Biochemist: The target is the bacterial methicillin resistance regulatory protein MecI: MNTTQLGRVQLLIMQVLWENERATAREITDRINQSEPIAHSTVQTLLRGLEDKQAVDHETEGRTFTFFPLICEADFKQSATQDLLTRVFRGSVEGLVAHLLQSEDVSADELADLRKLINRQAKKKGS

The starting minibinder is: SELEKRIKKARKDAKELLKEGEKELKKKEGDADAYFKAAKLWMDIYDFADIVMGGLDMIEAGLWDEADMKKLEEEKKEIKKDLKKVKQ

Computed backbone of the complex, before any changes:
């Protein structure tokens, strides 16, 4: 994990906020309940934890808080991927990719798409 | 109050679980499958700890009741059960 340590449900909350840019605790609760049951009081408590970690902030409209993310999804993904690469794969990009291909059911079409992506990135670095 | 006593115990338990989870995660570095199992548990411990740290304020505000406390205590039991599996 990186300097912002998030729990599983806290990550679900962040995903709702990254998708919608802004949401009330009720809206977050309702969105997560589409996939798994969660209490509104739990979401409220976890949002407070996210504020303490400086991952979200809110603004007040009357008696209602509307939350928004302070960290962007791209930066979070990059930090989490780098941490995983360092801690688990000893800095080996090949090791990470090999593990994904072995542990996932990857179709021939998905492999072809992956090859195109790798080739595009190789051209950028060679340019 | 009764809820205040229970949440204070949960705070102590959360500190212990955070320490134990971190130890298991470090032991699993370099073993991807074992690391991911430990990491999933670690994320559950983080959620539990944050809920517990906010719990006294929620009780004082009248926003938590016996049902909320029972859910928290059940989550602790599941975390301890999962921790046993990770240690194996």
């Amino acid at each position: 994990m990186n300097t912002t340590q998030l729990g599983r449900v806290q990550l679900l909350i962040m995903q709702v906020l990254w998708e919608n840019e802004r949401a009330t605790a009720r809206e977050i609760t309702d969105r997560i309940n589409q996939s798994e049951p969660i209490a509104h009081s739990t979401v409220q408590t976890l949002l407070r934890g996210l504020e303490d970690k400086q991952a979200v902030d809110h603004e007040t409209e009357g008696r209602t808080f509307t939350f928004f993310p302070l960290i962007c999804e791209a930066d979070f993904k990059q930090s989490a991927t780098q941490d995983l690469l360092t801690r688990v794969f000893r800095g080996s990009v090949e090791g990470l990719v090999a593990h994904l291909l072995q542990s996932e059911d990857v179709s021939a079409d998905e492999l072809a798409d992956l090859r195109k992506l790798i080739n595009r990135q190789a051209k950028k670095k060679g340019s | 109050s009764e809820l205040e006593k229970r949440i204070k115990k949960a705070r102590k338990d959360a500190k212990e679980l955070l320490k134990e989870g971190e130890k298991e995660l470090k032991k699993k570095e370099g073993d991807a499958d074992a690391y991911f199992k430990a990491a999933k548990l670690w994320m559950d411990i983080y959620d539990f700890a944050d809920i517990v740290m906010g719990g006294l304020d929620m009780i004082e505000a009248g926003l938590w009741d016996e049902a909320d406390m029972k859910k928290l205590e059940e989550e602790k039991k599941e975390i301890k059960k999962d921790l046993k599996k990770v240690k194996q």

Structural biologist: All structures and binding effects here are predicted, not measured.

Biochemist: What happens with binder substitutions glutamate 29 to lysine and aspartate 47 to tyrosine?

Structural biologist: Glu29, in a loop, forms a salt bridge with target Arg87. Asp47, in helix 2, hydrogen-bonds to the target backbone at Arg8, Val9 and Gln10. The predicted effect is strongly negative, and no reliable complex emerges. Either lost carboxylate could be responsible.

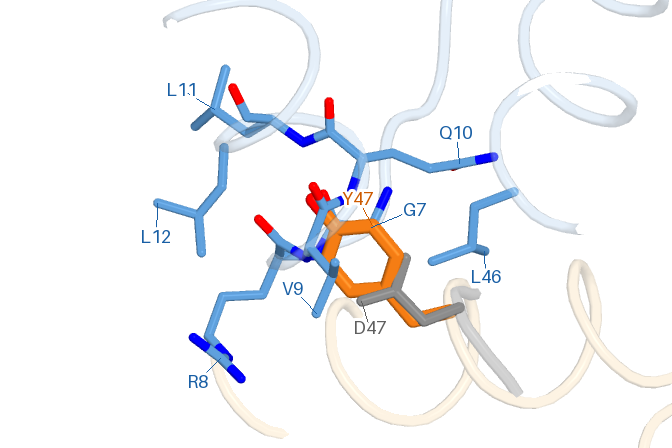
Aspartate 47 to tyrosine, overlaid on the earlier pose near target Arg8, Val9 and Gln10, with the old side chain gray, the new orange and target residues blue. Throughout, dashed lines are the polar contacts of just the one model drawn; a bond that most other predictions lack is treated as absent in the text.

Biochemist: And tyrosine 35 to leucine with glycine 54 to glutamine?

Structural biologist: Both sit in helix 2, where Tyr35 rests against target Val88 and Gly54 grazes target Thr45 and Arg48. The design greatly underperforms in silico. It has no dependable pose to show which substitution matters.

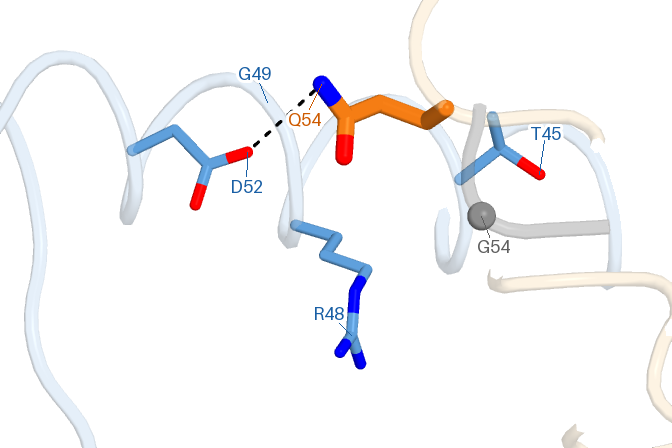
Glycine 54 to glutamine, near target Thr45 and Arg48.

Biochemist: What about methionine 43 to aspartate?

Structural biologist: Met43, in helix 2, lies against target Gly7, Arg8 and Leu11. Binding is predicted to be far weaker, with no convincing placement. This patch probably suits a flexible nonpolar chain better than a short, charged one that is costly to strip of water.

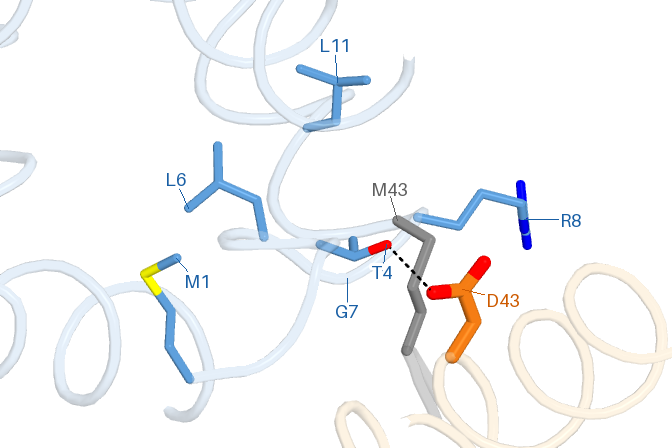
Methionine 43 to aspartate, near target Gly7, Arg8 and Leu11.

Biochemist: Methionine 53 to alanine with leucine 63 to glutamate?

Structural biologist: Met53, in helix 2, has no consistent contact, and loop residue Leu63 brushes target Ser41. The pair is predicted to be beneficial, so this design becomes the template for further substitutions. Ala53 lightly touches target Arg48, Glu63 skims target Ser41 and Gln44, and Glu29 gains packing against target Arg87. These small changes offer no clear explanation.

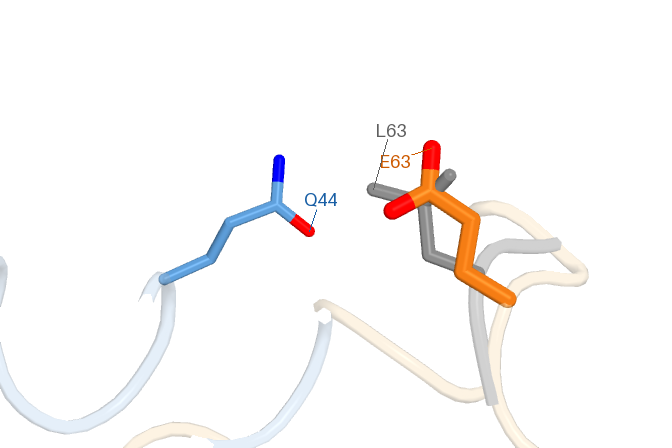
Leucine 63 to glutamate, beside target Gln44.

Biochemist: How about alanine 32 to glycine with tyrosine 46 to glutamate?

Structural biologist: In helix 2, Ala32 contacts target Phe89 and His99, while Tyr46 packs against and hydrogen-bonds to target Gln5. This design underperforms the template in silico. Glu46 loses that hydrogen bond but pairs with target Lys53, and binder Trp42 and Met58 gain contacts. Gly32 only grazes target Val88. Lost packing or glycine's flexibility may outweigh the gains, though neither substitution is isolated.

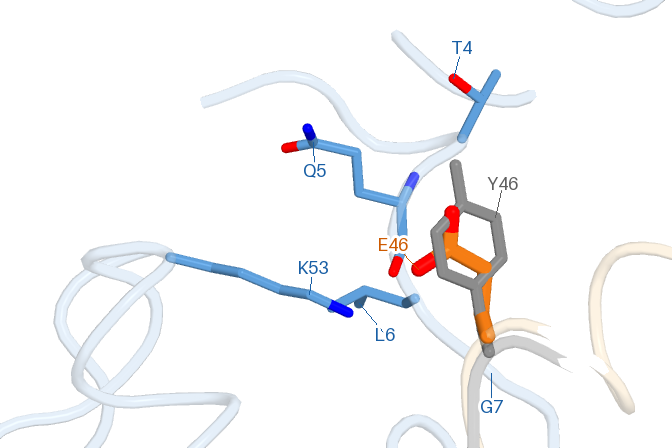
Tyrosine 46 to glutamate, near target Gln5 and Lys53.

Biochemist: What does aspartate 47 to tyrosine do alone?

Structural biologist: Besides its hydrogen bonds, Asp47 nestles against target Gly7, Val9 and Leu46. The substitution is predicted to be highly deleterious, leaving no credible complex. Aspartate likely caps the exposed backbone amides at the start of a target helix, which a bulky ring cannot mimic.

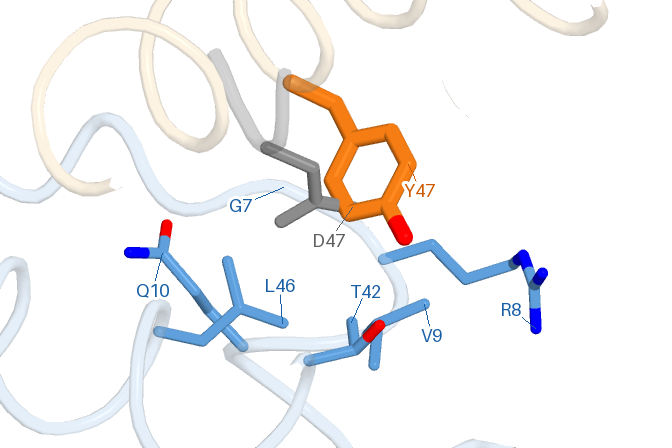
Aspartate 47 to tyrosine, near target Gly7, Val9 and Leu46.

Biochemist: And glutamate 29 to valine?

Structural biologist: Glu29 both packs and pairs its charge with target Arg87. The predicted effect is negative. Val29 hardly reaches that arginine, and binder Tyr46 loses its hydrogen bond to target Gln5. The missing salt bridge is a plausible cause.

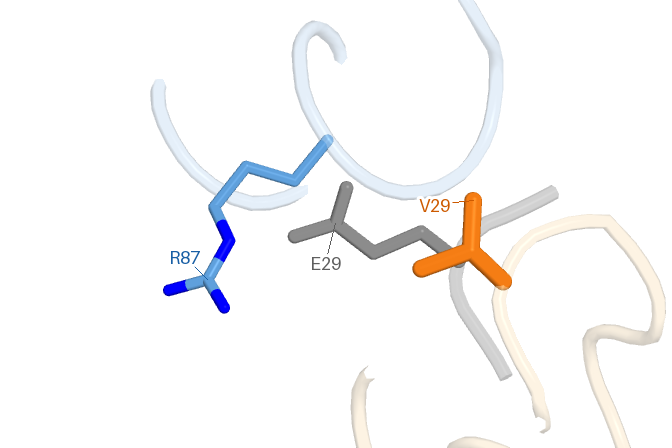
Glutamate 29 to valine, beside target Arg87.

Biochemist: Alanine 53 to lysine with methionine 58 to valine?

Structural biologist: Ala53 brushes target Arg48, and Met58, also in helix 2, leans on target Ser41. The design is predicted to bind more weakly. Lys53 gains a salt bridge to target Asp52, and Val58 meets target Thr45 instead. The cause is unclear, but an added salt bridge evidently guarantees nothing.

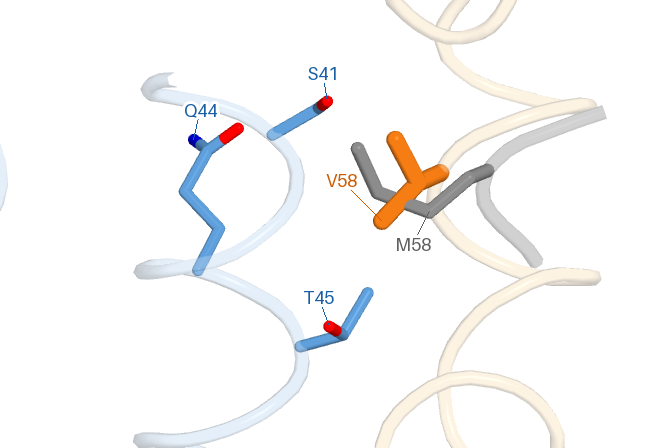
Methionine 58 to valine, near target Ser41, Gln44 and Thr45.

Biochemist: What about glutamate 29 to tryptophan?

Structural biologist: The template still has Glu29 paired with target Arg87. Tryptophan underperforms in silico. It retains packing against the arginine without the salt bridge, suggesting, alongside valine, that the negative charge matters.

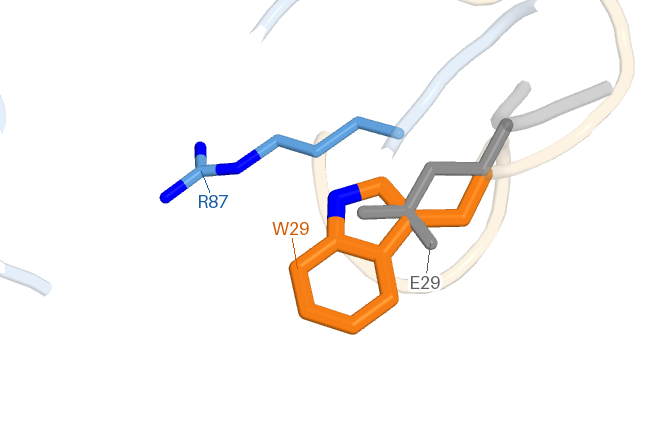
Glutamate 29 to tryptophan, beside target Arg87.

Biochemist: Glycine 30 to valine with aspartate 47 to glutamine?

Structural biologist: Loop residue Gly30 skims target Arg87 and Val88, while Asp47 holds the target backbone. Predicted binding is much weaker, and the binder finds no trustworthy position. Longer, neutral glutamine may cap the helix poorly, although valine could also strain the loop.

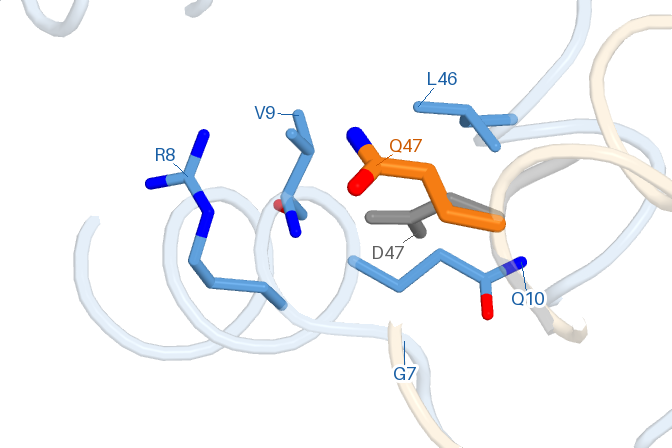
Aspartate 47 to glutamine, overlaid on the earlier pose near target Arg8, Val9 and Gln10.

Biochemist: And aspartate 47 to glutamate with methionine 58 to histidine?

Structural biologist: Asp47 bonds to target Arg8 through Gln10, and Met58 touches target Ser41. The pair is predicted to be severely deleterious, with no well-defined complex. Glutamate keeps the charge, hinting that length matters too, but histidine may contribute.

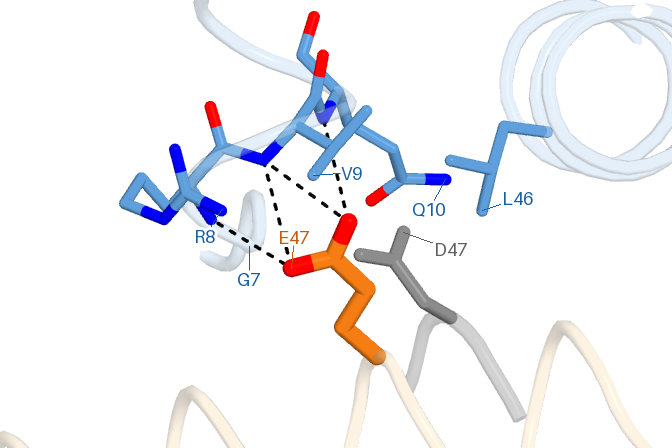
Aspartate 47 to glutamate, near target Arg8, Val9 and Gln10.

Biochemist: How does tyrosine 46 to arginine fare?

Structural biologist: Tyr46 contacts target Gln5 through packing and a hydrogen bond. Arginine greatly outperforms it in silico and enters the template. Arg46 hydrogen-bonds to the backbone of target Gln5 and lies along Gln5 and Leu6. Binder Trp42 now bonds to the backbone of target Thr4, and binder Met58 and Trp64 gain packing against target Thr45. These gains apparently outweigh the nearby positive charge of target Lys53.

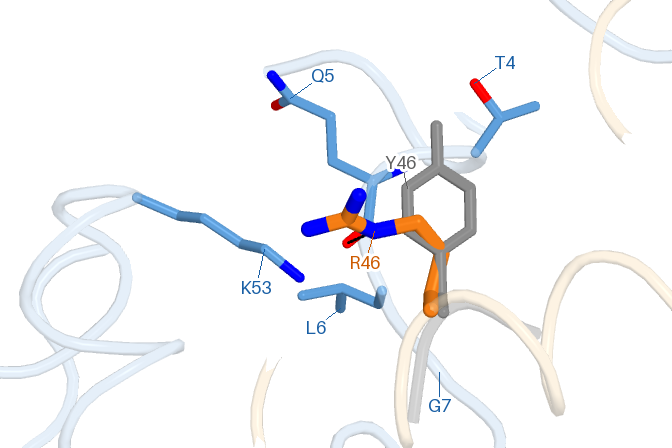
Tyrosine 46 to arginine, near target Gln5, Leu6 and Lys53.

Biochemist: Methionine 58 to lysine?

Structural biologist: Met58 now spans target Ser41, Gln44 and Thr45. The predicted effect is large and negative, and the docking becomes uncertain. Lysine has similar length, so the likely cost is burying a charge, perhaps near target Arg48.

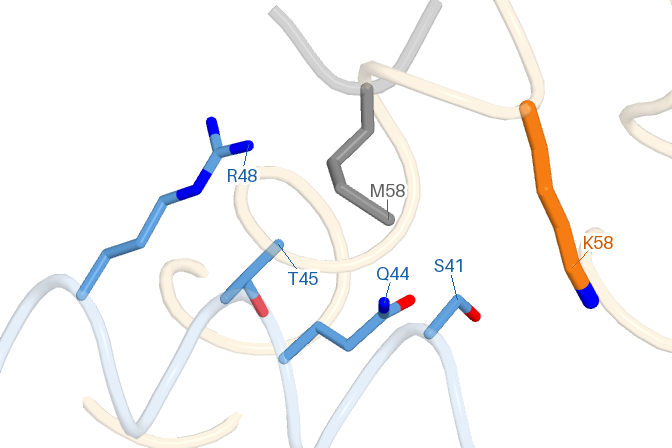
Methionine 58 to lysine, overlaid on the earlier pose near target Ser41, Gln44, Thr45 and Arg48.

Biochemist: What about aspartate 57 to tyrosine with aspartate 68 to serine?

Structural biologist: Asp57, in helix 2, forms a salt bridge with target Arg48. Asp68, in helix 3, hydrogen-bonds to target Ser41. The pair is predicted to be neutral, so the template stays. Tyr57 rests against the arginine, Ser68 scarcely reaches the serine, and binder Trp64 loses its packing with target Thr45. The ring's contact may offset the losses.

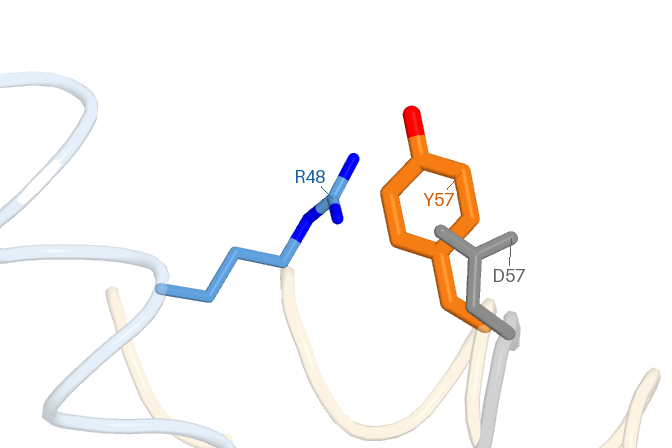
Aspartate 57 to tyrosine, beside target Arg48.

Biochemist: Tyrosine 35 to valine with arginine 46 to threonine?

Structural biologist: Tyr35 contacts target Val88, and Arg46 engages target Gln5 and Leu6. The design is predicted to bind far more weakly. Val35 keeps its partner, and Thr46 touches target Gln5, Leu6 and Gly7 without arginine's hydrogen bond. A backbone hydrogen bond between binder Gly30 and target Arg87 also disappears. Both losses may matter, and neither substitution can be singled out.

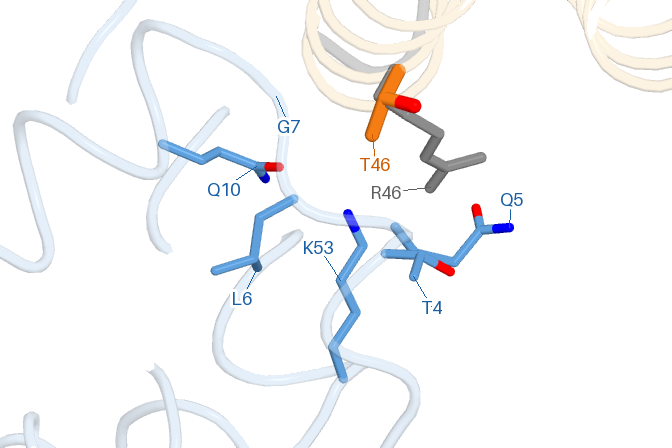
Arginine 46 to threonine, near target Gln5, Leu6 and Gly7.

Biochemist: And alanine 10 to leucine with tryptophan 42 to leucine?

Structural biologist: Ala10, in helix 1, makes no lasting target contact. Trp42, in helix 2, bonds to the backbone of target Thr4. This design is predicted to bind more tightly and becomes the template. Neither leucine consistently touches the target, so the effect is probably indirect, perhaps through helix packing. Binder Arg46 moves its hydrogen bond to the backbone of target Thr4 and no longer sits near target Lys53. Binder Asp47 gains packing against target Arg8, and binder Trp64 replaces Asp68 in hydrogen-bonding to target Ser41.

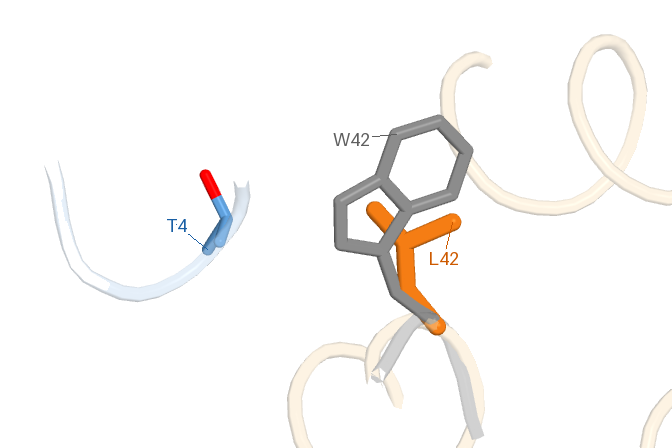
Tryptophan 42 to leucine, near target Thr4.

Biochemist: Methionine 43 to tyrosine with arginine 46 to histidine?

Structural biologist: Met43 sits against target Gly7 and Arg8, and Arg46 runs along target Thr4 to Leu6. The design underperforms by a wide margin in silico, with no reliable binding mode. Tyrosine may crowd the site, or histidine may lack arginine's reach.

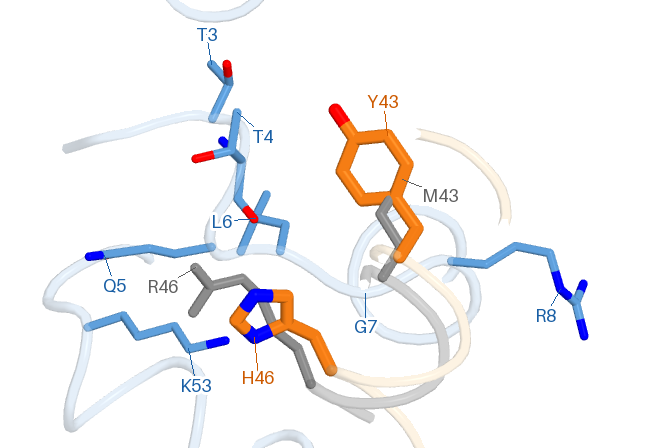
Methionine 43 to tyrosine and arginine 46 to histidine, near target Thr4 through Arg8.

Biochemist: Which design is best overall?

Structural biologist: The one combining alanine 10 to leucine, tryptophan 42 to leucine, tyrosine 46 to arginine, methionine 53 to alanine and leucine 63 to glutamate. It far outperforms the start in silico, with a confidently modelled interface.

Its sequence is: SELEKRIKKLRKDAKELLKEGEKELKKKEGDADAYFKAAKLLMDIRDFADIVAGGLDMIEAGEWDEADMKKLEEEKKEIKKDLKKVKQ

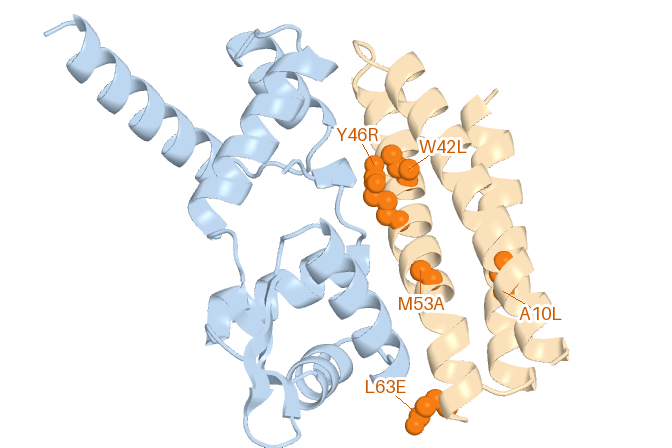
The final complex, with the target pale blue, the binder pale orange and side chains that differ from the start as orange spheres.

Biochemist: So what does MecI want from a binder?

Structural biologist: The predictions favor an interface centered on binder helix 2: short, acidic Asp47 against the backbone of target Arg8 to Gln10, long, hydrogen-bonding Arg46 along target Thr4 to Leu6, and flexible, nonpolar Met43 and Met58. They also favor acidic Glu29 opposite target Arg87.

The model adds hydrophobic contacts from binder Ala32, Tyr35 and Phe36 to target Phe89, Val88 and Leu84. Binder Asp50 pairs with target Lys53, Ile51 meets target Thr42 and Leu46, and Trp64 covers target Ser41 and Thr45, though no design isolates these roles. Binder positions 57 and 68 appear more tolerant.

The predictions argue against replacing Asp47, removing the charge at 29, or putting aspartate at 43 or lysine at 58.